Antibody Fv variants against a bacterial CopY family transcriptional regulator

The target was a bacterial CopY family transcriptional regulator: MSKSAKFEGYGKLLGSLEQDIMELLWNKGEASGREVHANIASSRQVALTTVLTVLERLAKKGLVRKTKGESVFLFRPGYTRDEFARAVSQDVFKGIMDISSSGICASFVDALADADPDELERLSALIDSKKRELQEKEGK

The starting Fv, numbered sequentially along each chain, was: VH: QVQLQESGPGLVKPSQTLSLTCSFSGFSLTDDNVAVGWIRQPSGKGLEWLAHINQYIPPRYNPSLKSRLTISKDTSKNQVSLKITSVTAADTAVYFCARVNASTFWLPSWGQGTLVTVSS VL: DIQMTQSTSSLSASVGDRVTITCRASQSIGYNLNWYQQKPGKAVKLLIYWVDDLESGVPSRFSGSGSGTDYTLTISSLQQEDFATYFCQQDDSDHLTFGQGTKLEIK

Folding the sequences together gives this model.
Amino acid sequence: MSKSAKFEGYGKLLGSLEQDIMELLWNKGEASGREVHANIASSRQVALTTVLTVLERLAKKGLVRKTKGESVFLFRPGYTRDEFARAVSQDVFKGIMDISSSGICASFVDALADADPDELERLSALIDSKKRELQEKEGK
Amino acid sequence: QVQLQESGPGLVKPSQTLSLTCSFSGFSLTDDNVAVGWIRQPSGKGLEWLAHINQYIPPRYNPSLKSRLTISKDTSKNQVSLKITSVTAADTAVYFCARVNASTFWLPSWGQGTLVTVSS
Amino acid sequence: DIQMTQSTSSLSASVGDRVTITCRASQSIGYNLNWYQQKPGKAVKLLIYWVDDLESGVPSRFSGSGSGTDYTLTISSLQQEDFATYFCQQDDSDHLTFGQGTKLEIK
Repeated sequence: MSKSAKFEGYGKLLGSLEQDIMELLWNKGEASGREVHANIASSRQVALTTVLTVLERLAKKGLVRKTKGESVFLFRPGYTRDEFARAVSQDVFKGIMDISSSGICASFVDALADADPDELERLSALIDSKKRELQEKEGK
Repeated sequence: QVQLQESGPGLVKPSQTLSLTCSFSGFSLTDDNVAVGWIRQPSGKGLEWLAHINQYIPPRYNPSLKSRLTISKDTSKNQVSLKITSVTAADTAVYFCARVNASTFWLPSWGQGTLVTVSS
Repeated sequence: DIQMTQSTSSLSASVGDRVTITCRASQSIGYNLNWYQQKPGKAVKLLIYWVDDLESGVPSRFSGSGSGTDYTLTISSLQQEDFATYFCQQDDSDHLTFGQGTKLEIK
């Protein structure tokens, strides 16, 4: 059985330390492993070697870019916060659809219509836009 | 021993979709630091990066071409595919697939390339 | 996007010569500069990554240098098999770009 689609994205791939490191990198941009450790260590008891190991694991997955600095390696986010958020949202929604296939879309639309009818129009426009995009990528 | 081989149609008519497949061996998309990407070279011109895909995260696309490109993978078959919609003569090129280092983005291994001509 | 410029499109040289090929980036790219060799009918070959680190199996006559926006590839004693086209490539941004190439021809 292949890997479950539920929580495959951001929330599934990242433990709490990984998430803290990614948040730091999104805010700081680029940092050495020592800089990352120094910032994380102010609020969390963690060894430098642990931070370096986690940074390398994130880099091996492509979540963190690794570049060569003057005398140290530097790390930065491989994707922006918004790109990550979009990927996580898509994985979470796909997981919910896989578990409860019938009715989930209807229930979401009903809840959205009740809470904010103007968002229903925006959702409709987004669906239409995505349909056109998919048709164009398939050569229509 | 790392090998990549491109497979494509050779000739495509304008406005159609160009589909390419990269079959590779000696590595897997599940290995550390691995992505697979596509680069093209029009005759007598330089190299243009198109896209690359990793096992775990969303693919990356050349922004000037993104609306026309779709990269996909079949990890169990060691294959990566590229589609380019609405082709024109400007899409005539040799197409290479390559292994991409997922965190540093250099390209340590390339296929030999396959020529695709867009002509009526 | 970061543009990479190789101002010399073609060089003529003889076996045994020291050859220098240059590459300029449109903005500072630090150590994020790689060099490739392309021969007709053959797969493109990575020579150097991170400005000056030789890829495994690349002869020591190849070396790289540079920083900021200006980079060079040097072949210390040109061999018959080194006649090829050489490309620089930046990976500082998430959108990879290549120089136009410098063709090294026999004199």

All structures and binding outcomes here were computed, and none was measured experimentally.

The first mutant changed S to M at heavy position 103, and predicted binding was unchanged. Serine lay against target A59 and used its backbone to hydrogen bond with target R65 and K66. Methionine kept those interactions and added packing against K60 and K66. However, heavy D32 lost its salt bridge to target K60, and heavy T104 lost its contact with target K66. The gains and losses may have cancelled, and the starting design remained the current lead.

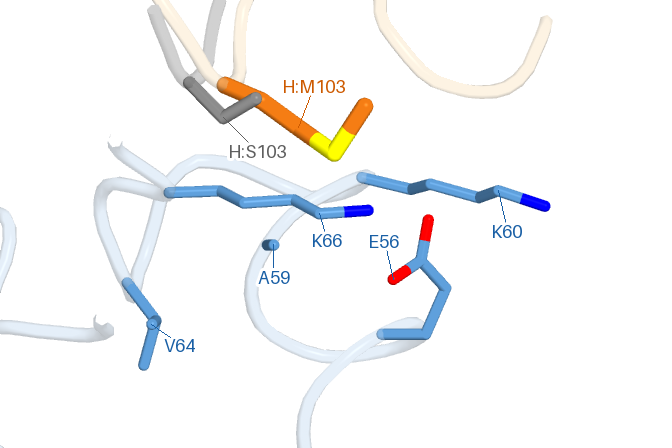
Heavy S to M at position 103 near target A59, K60 and K66, with the old side chain gray, the new one orange and target residues blue. These views use one predicted model apiece and draw its polar contacts as dashes; the discussion ignores those that don't recur across predictions.

Changing D to E at light position 94 was predicted to be tolerated, without benefit. Aspartate formed salt bridges with target R65 and R76, whereas the longer glutamate only grazed R65 and G78. Heavy T104 also lost its backbone hydrogen bond to R65. Possibly in compensation, light D92 picked up a salt bridge to R76 and heavy T85 met target E138. Aspartate stayed.

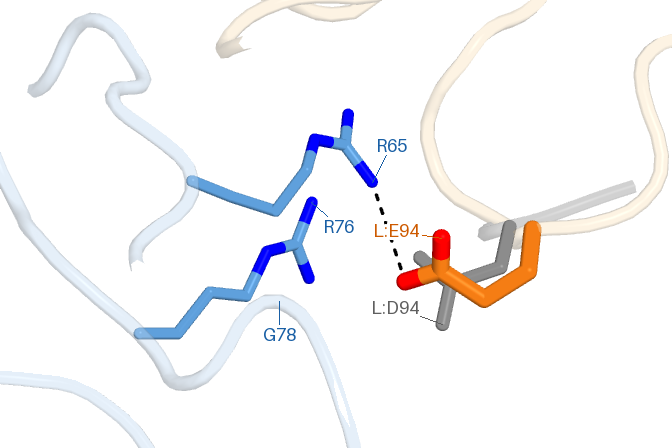
Light D to E at position 94, with target R65, R76 and G78.

Y to S at light position 31 left predicted binding about the same. The tyrosine in this CDR-L1 position rested against target K68 and G69. Serine gave up G69 but still touched K68 and hydrogen bonded to its backbone. A small polar group could apparently stand in for the ring's broader contact, but the change was not carried forward.

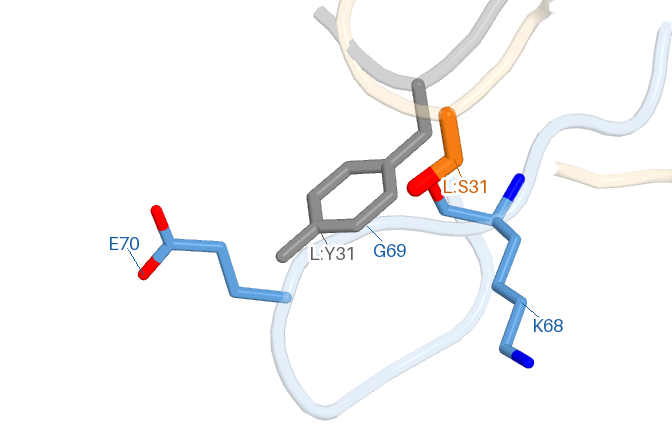
Light Y to S at position 31, beside target K68, G69 and E70.

T to F at heavy position 104 produced a large predicted loss. Threonine sat in CDR-H3 against target K66, with its backbone hydrogen bonded to target R65. The mutant could not be placed reliably, so its contacts offered no explanation. One possibility was that a bulky ring did not fit where the loop ran so close to the target strand. Threonine was retained.

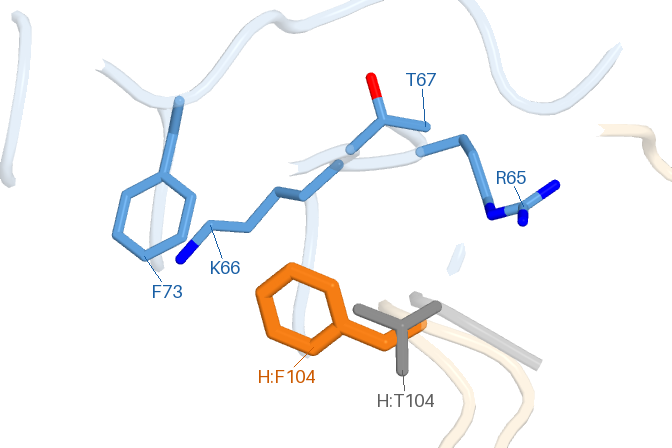
Heavy T to F at position 104, with target R65, K66, T67 and F73.

With N to H at light position 32, predicted binding improved. Asparagine had simply rested against target T67, while histidine kept that contact and added a hydrogen bond to it. Salt bridges also appeared from light D91 to target R65 and from light D92 to target R76. The imidazole reaches farther than the short amide, which may have brought a polar partner within range and helped settle the neighboring CDR-L3. This mutant became the current lead.

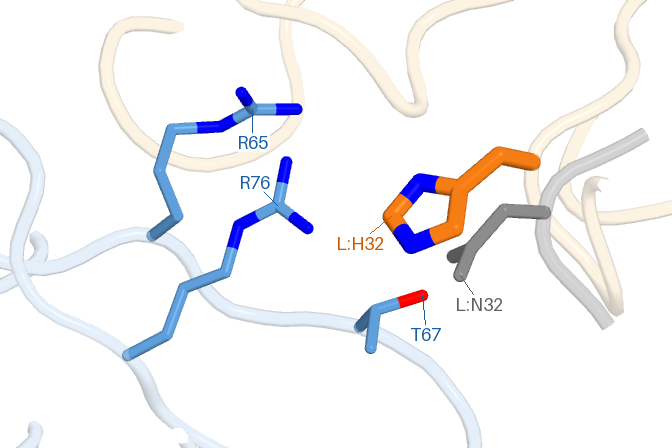
Light N to H at position 32, near target R65, T67 and R76.

H to Q at light position 32 was expected neither to help nor to hurt. Glutamine stayed against target T67 but hydrogen bonded to the backbone of target K68 instead. The salt bridge from light D91 to target R65 disappeared, as did a backbone hydrogen bond from heavy I57 to target Y10. Since histidine and glutamine did about equally well, the useful feature was probably enough reach to hydrogen bond somewhere along this strand. The current lead kept histidine.

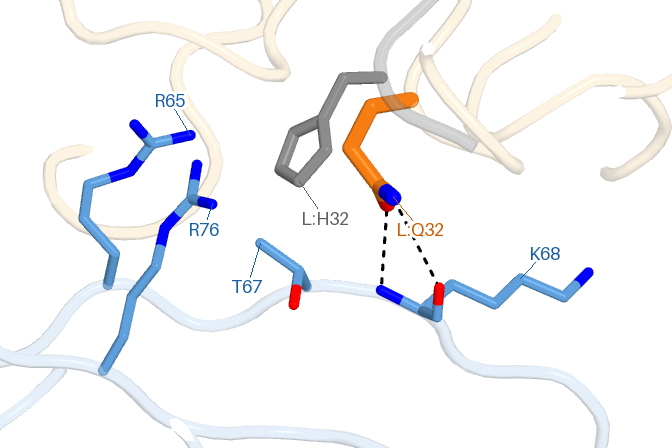
Light H to Q at position 32, with target R65, T67, K68 and R76.

N to D at heavy position 33 gave a predicted gain. Both residues lay against target K60 and shared a backbone-to-backbone hydrogen bond with it, so the contacts did not explain the difference. Aspartate has nearly the same shape as asparagine but carries a negative charge, and general attraction to the lysine was a plausible cause even without a salt bridge. Heavy D33 joined light H32 in the current lead.

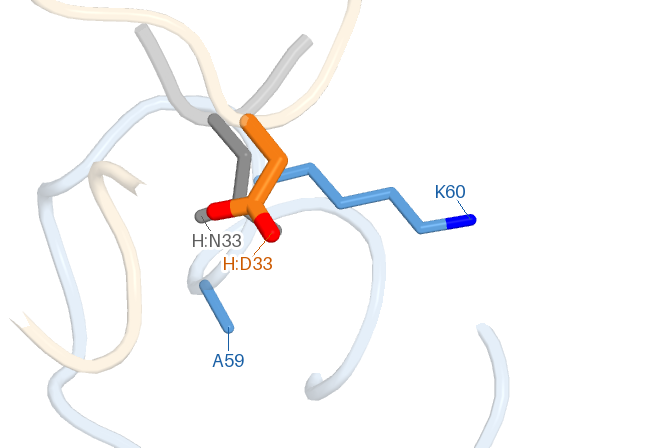
Heavy N to D at position 33, beside target A59 and K60.

D to Q at heavy position 33 was predicted to be severely damaging. Glutamine preserved the packing and the backbone hydrogen bond with target K60, and heavy D32 even gained a salt bridge to that lysine, so the contacts again gave no reason. Taken with the asparagine result, this suggested a preference for a short, negative side chain, and glutamine both removed the charge and added length. Aspartate was kept.

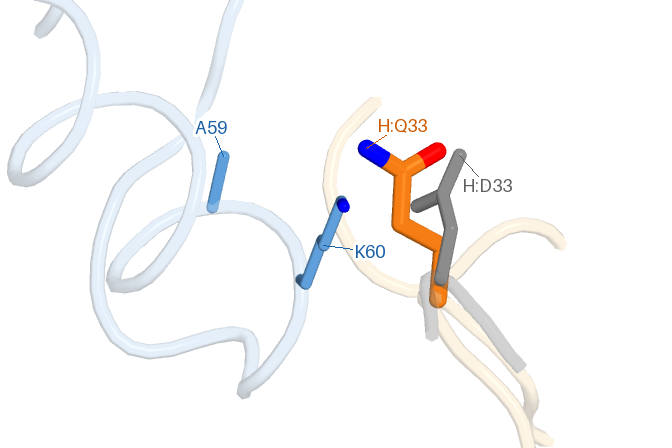
Heavy D to Q at position 33, beside target A59 and K60.

Predicted binding was unchanged by Y to F at heavy position 56. Either ring leaned against target K61. An aromatic face can cover the hydrocarbon portion of a lysine without a hydroxyl, so that group seemed to contribute little here. The current lead retained tyrosine.

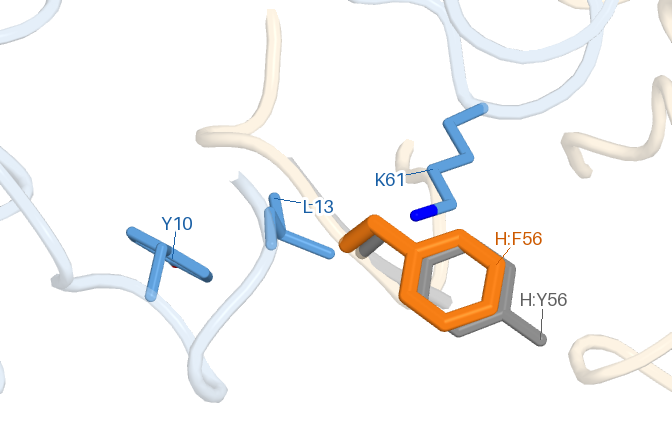
Heavy Y to F at position 56, with target Y10, L13 and K61.

I to M at heavy position 57 was predicted to be advantageous. Isoleucine, in CDR-H2, contacted target G62, L63 and Y79. Methionine held on to these and extended to target Y10 and F84, while heavy D32 gained a salt bridge to target K60. The longer, unbranched side chain probably fitted this aromatic, largely hydrophobic patch better than one branched close to the backbone. Heavy M57 was carried into the current lead.

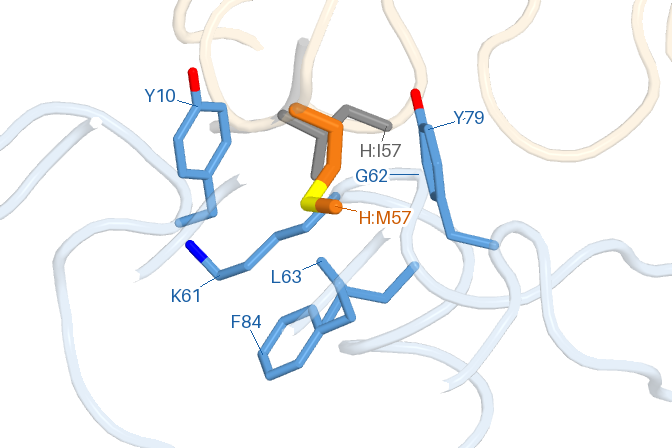
Heavy I to M at position 57, among target Y10, G62, L63, Y79 and F84.

D to K at light position 91 reduced predicted binding. Aspartate engaged target R65 through both a backbone hydrogen bond and a salt bridge, and lysine kept only the former. Heavy S103 and T104 also lost their backbone hydrogen bonds to R65, and heavy D32 lost its salt bridge to target K60. Placing a positive charge beside the arginine likely disturbed a residue that both antibody chains relied on. The change was dropped.

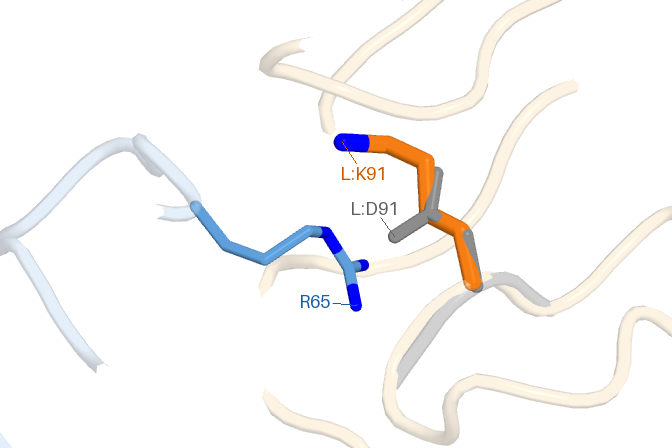
Light D to K at position 91, next to target R65.

D to E at heavy position 32 made no appreciable difference to predicted binding. Glutamate lay against target K60 and formed a salt bridge with it, just as aspartate had. With the charge preserved, the flexible lysine could presumably accommodate the extra methylene. Aspartate remained in the current lead.

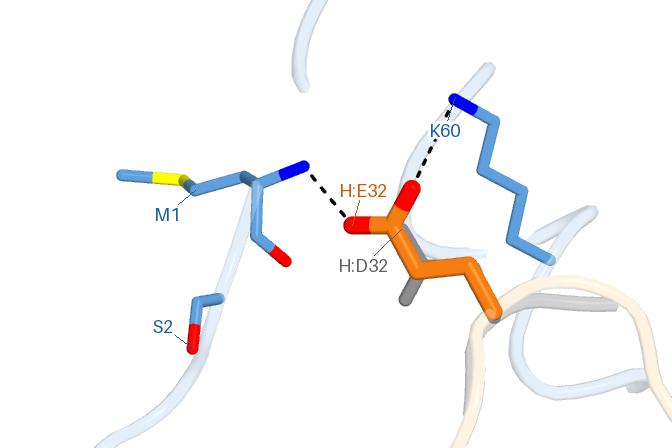
Heavy D to E at position 32, with target M1, S2 and K60.

The mutant with D to N at light position 94 was predicted to bind about as well as the current lead. Aspartate by then formed its salt bridge only with target R65. Asparagine replaced this with hydrogen bonds to R65 and to the backbone of target G78. Together with the glutamate result, this implied that a salt bridge from this position was dispensable, perhaps because light D91 and D92 supplied negative charge nearby. The change was not adopted.

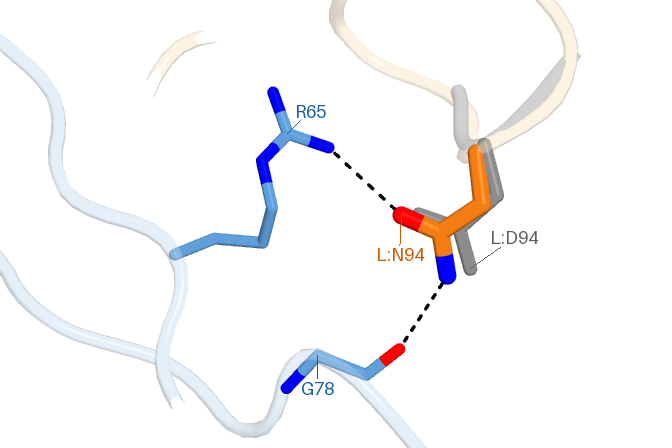
Light D to N at position 94, near target R65 and G78.

M to L at heavy position 57 was predicted to be tolerated. Leucine kept methionine's contacts with target Y10, G62, L63 and Y79 but fell short of F84, and heavy D32 lost its salt bridge to target K60. Neither interaction therefore looked essential. Both methionine and leucine packed against Y10 and lacked isoleucine's branch near the backbone, which may better explain the earlier gain. Methionine stayed.

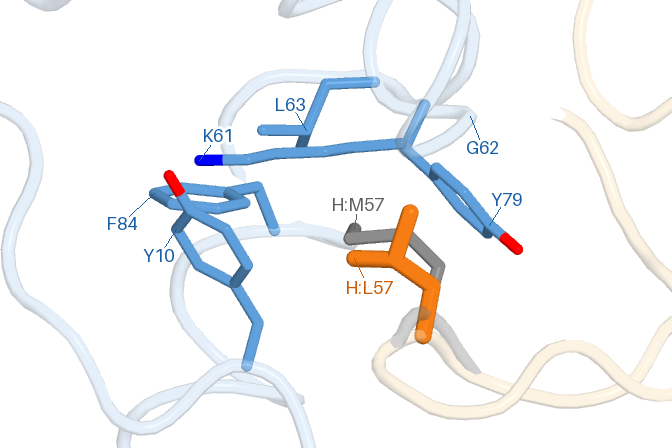
Heavy M to L at position 57, among target Y10, G62, L63, Y79 and F84.

S to F at heavy position 103 was expected to hurt binding. Phenylalanine retained serine's contact with target A59 and its backbone hydrogen bond to target R65. It also pressed against target K66, but the backbone-to-backbone hydrogen bond with that residue was gone, as was the bond from heavy N54 to the backbone of target K61. Because methionine had been tolerated, simply being larger than serine was an unlikely cause. More probably, the rigid ring shifted the loop away from its backbone pairing. Serine was retained.

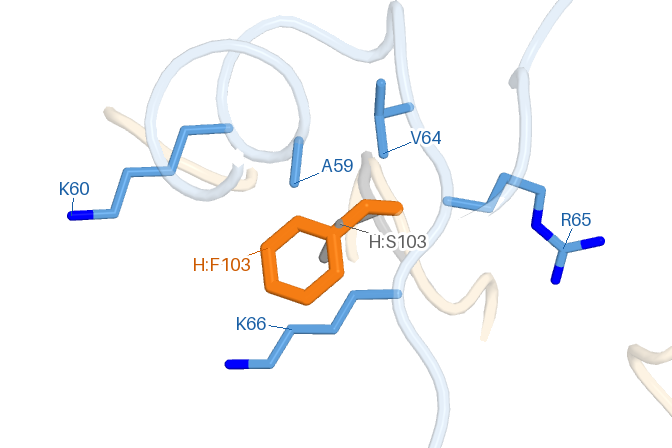
Heavy S to F at position 103, with target A59, K60, V64, R65 and K66.

D to Q at light position 52 brought neither a predicted gain nor a loss. Aspartate formed a salt bridge with target K68, which glutamine only brushed, and heavy M57 also lost contact with target Y10. Light D53 still paired with K68 and may have made the neighboring acid redundant. The result also cautioned against giving the Y10 contact too much credit. The current lead was left as it was.

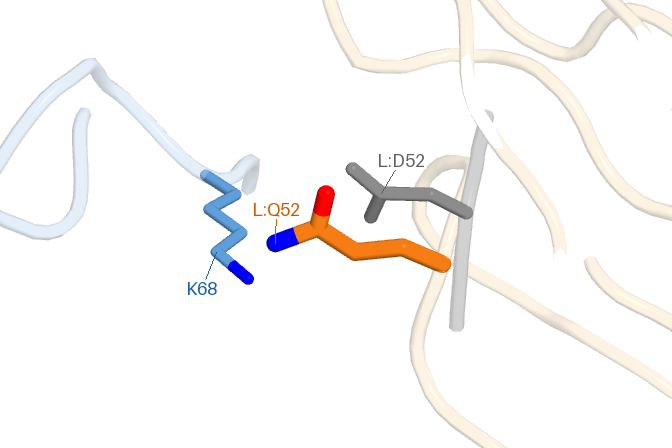
Light D to Q at position 52, next to target K68.

The best design overall combined N to H at light position 32, N to D at heavy position 33 and I to M at heavy position 57. Its predicted binding was greatly improved over the starting design, and its interface was modelled with confidence.

Its sequence was: VH: QVQLQESGPGLVKPSQTLSLTCSFSGFSLTDDDVAVGWIRQPSGKGLEWLAHINQYMPPRYNPSLKSRLTISKDTSKNQVSLKITSVTAADTAVYFCARVNASTFWLPSWGQGTLVTVSS VL: DIQMTQSTSSLSASVGDRVTITCRASQSIGYHLNWYQQKPGKAVKLLIYWVDDLESGVPSRFSGSGSGTDYTLTISSLQQEDFATYFCQQDDSDHLTFGQGTKLEIK

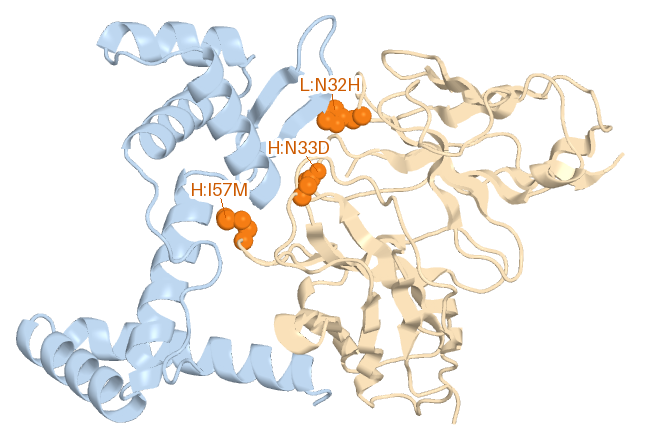
The whole final complex, with the target pale blue, the binder pale orange and the side chains that differ from the start as orange spheres.

Overall, the predictions favored a binder that met this target's lysines and arginines with acids. Heavy D32 and D33 faced target K60, light D91, D92 and D94 faced target R65 and R76, and light D52 and D53 faced target K68. Aspartate was the preferred residue among those tried at heavy 33 and light 91. Heavy 32 accepted either acid, and light 52 and 94 each tolerated a neutral amide while neighboring acids remained.

Around those charges, the predictions favored methionine or leucine at heavy 57 for the hydrophobic patch around target L63 and Y79, and histidine or glutamine at light 32 to hydrogen bond with target T67 or K68. Either tyrosine or phenylalanine served at heavy 56, and light 31 did not need its ring. Heavy P58, R60 and F105 and light W50 also lined the interface, although they were never varied. Heavy 103 and 104 held the target strand at R65 and K66 through their backbones, an arrangement that suited serine or flexible methionine at 103 and threonine at 104. The changes to avoid, by these predictions, were phenylalanine at either of those CDR-H3 positions, glutamine at heavy 33 and a positive charge at light 91.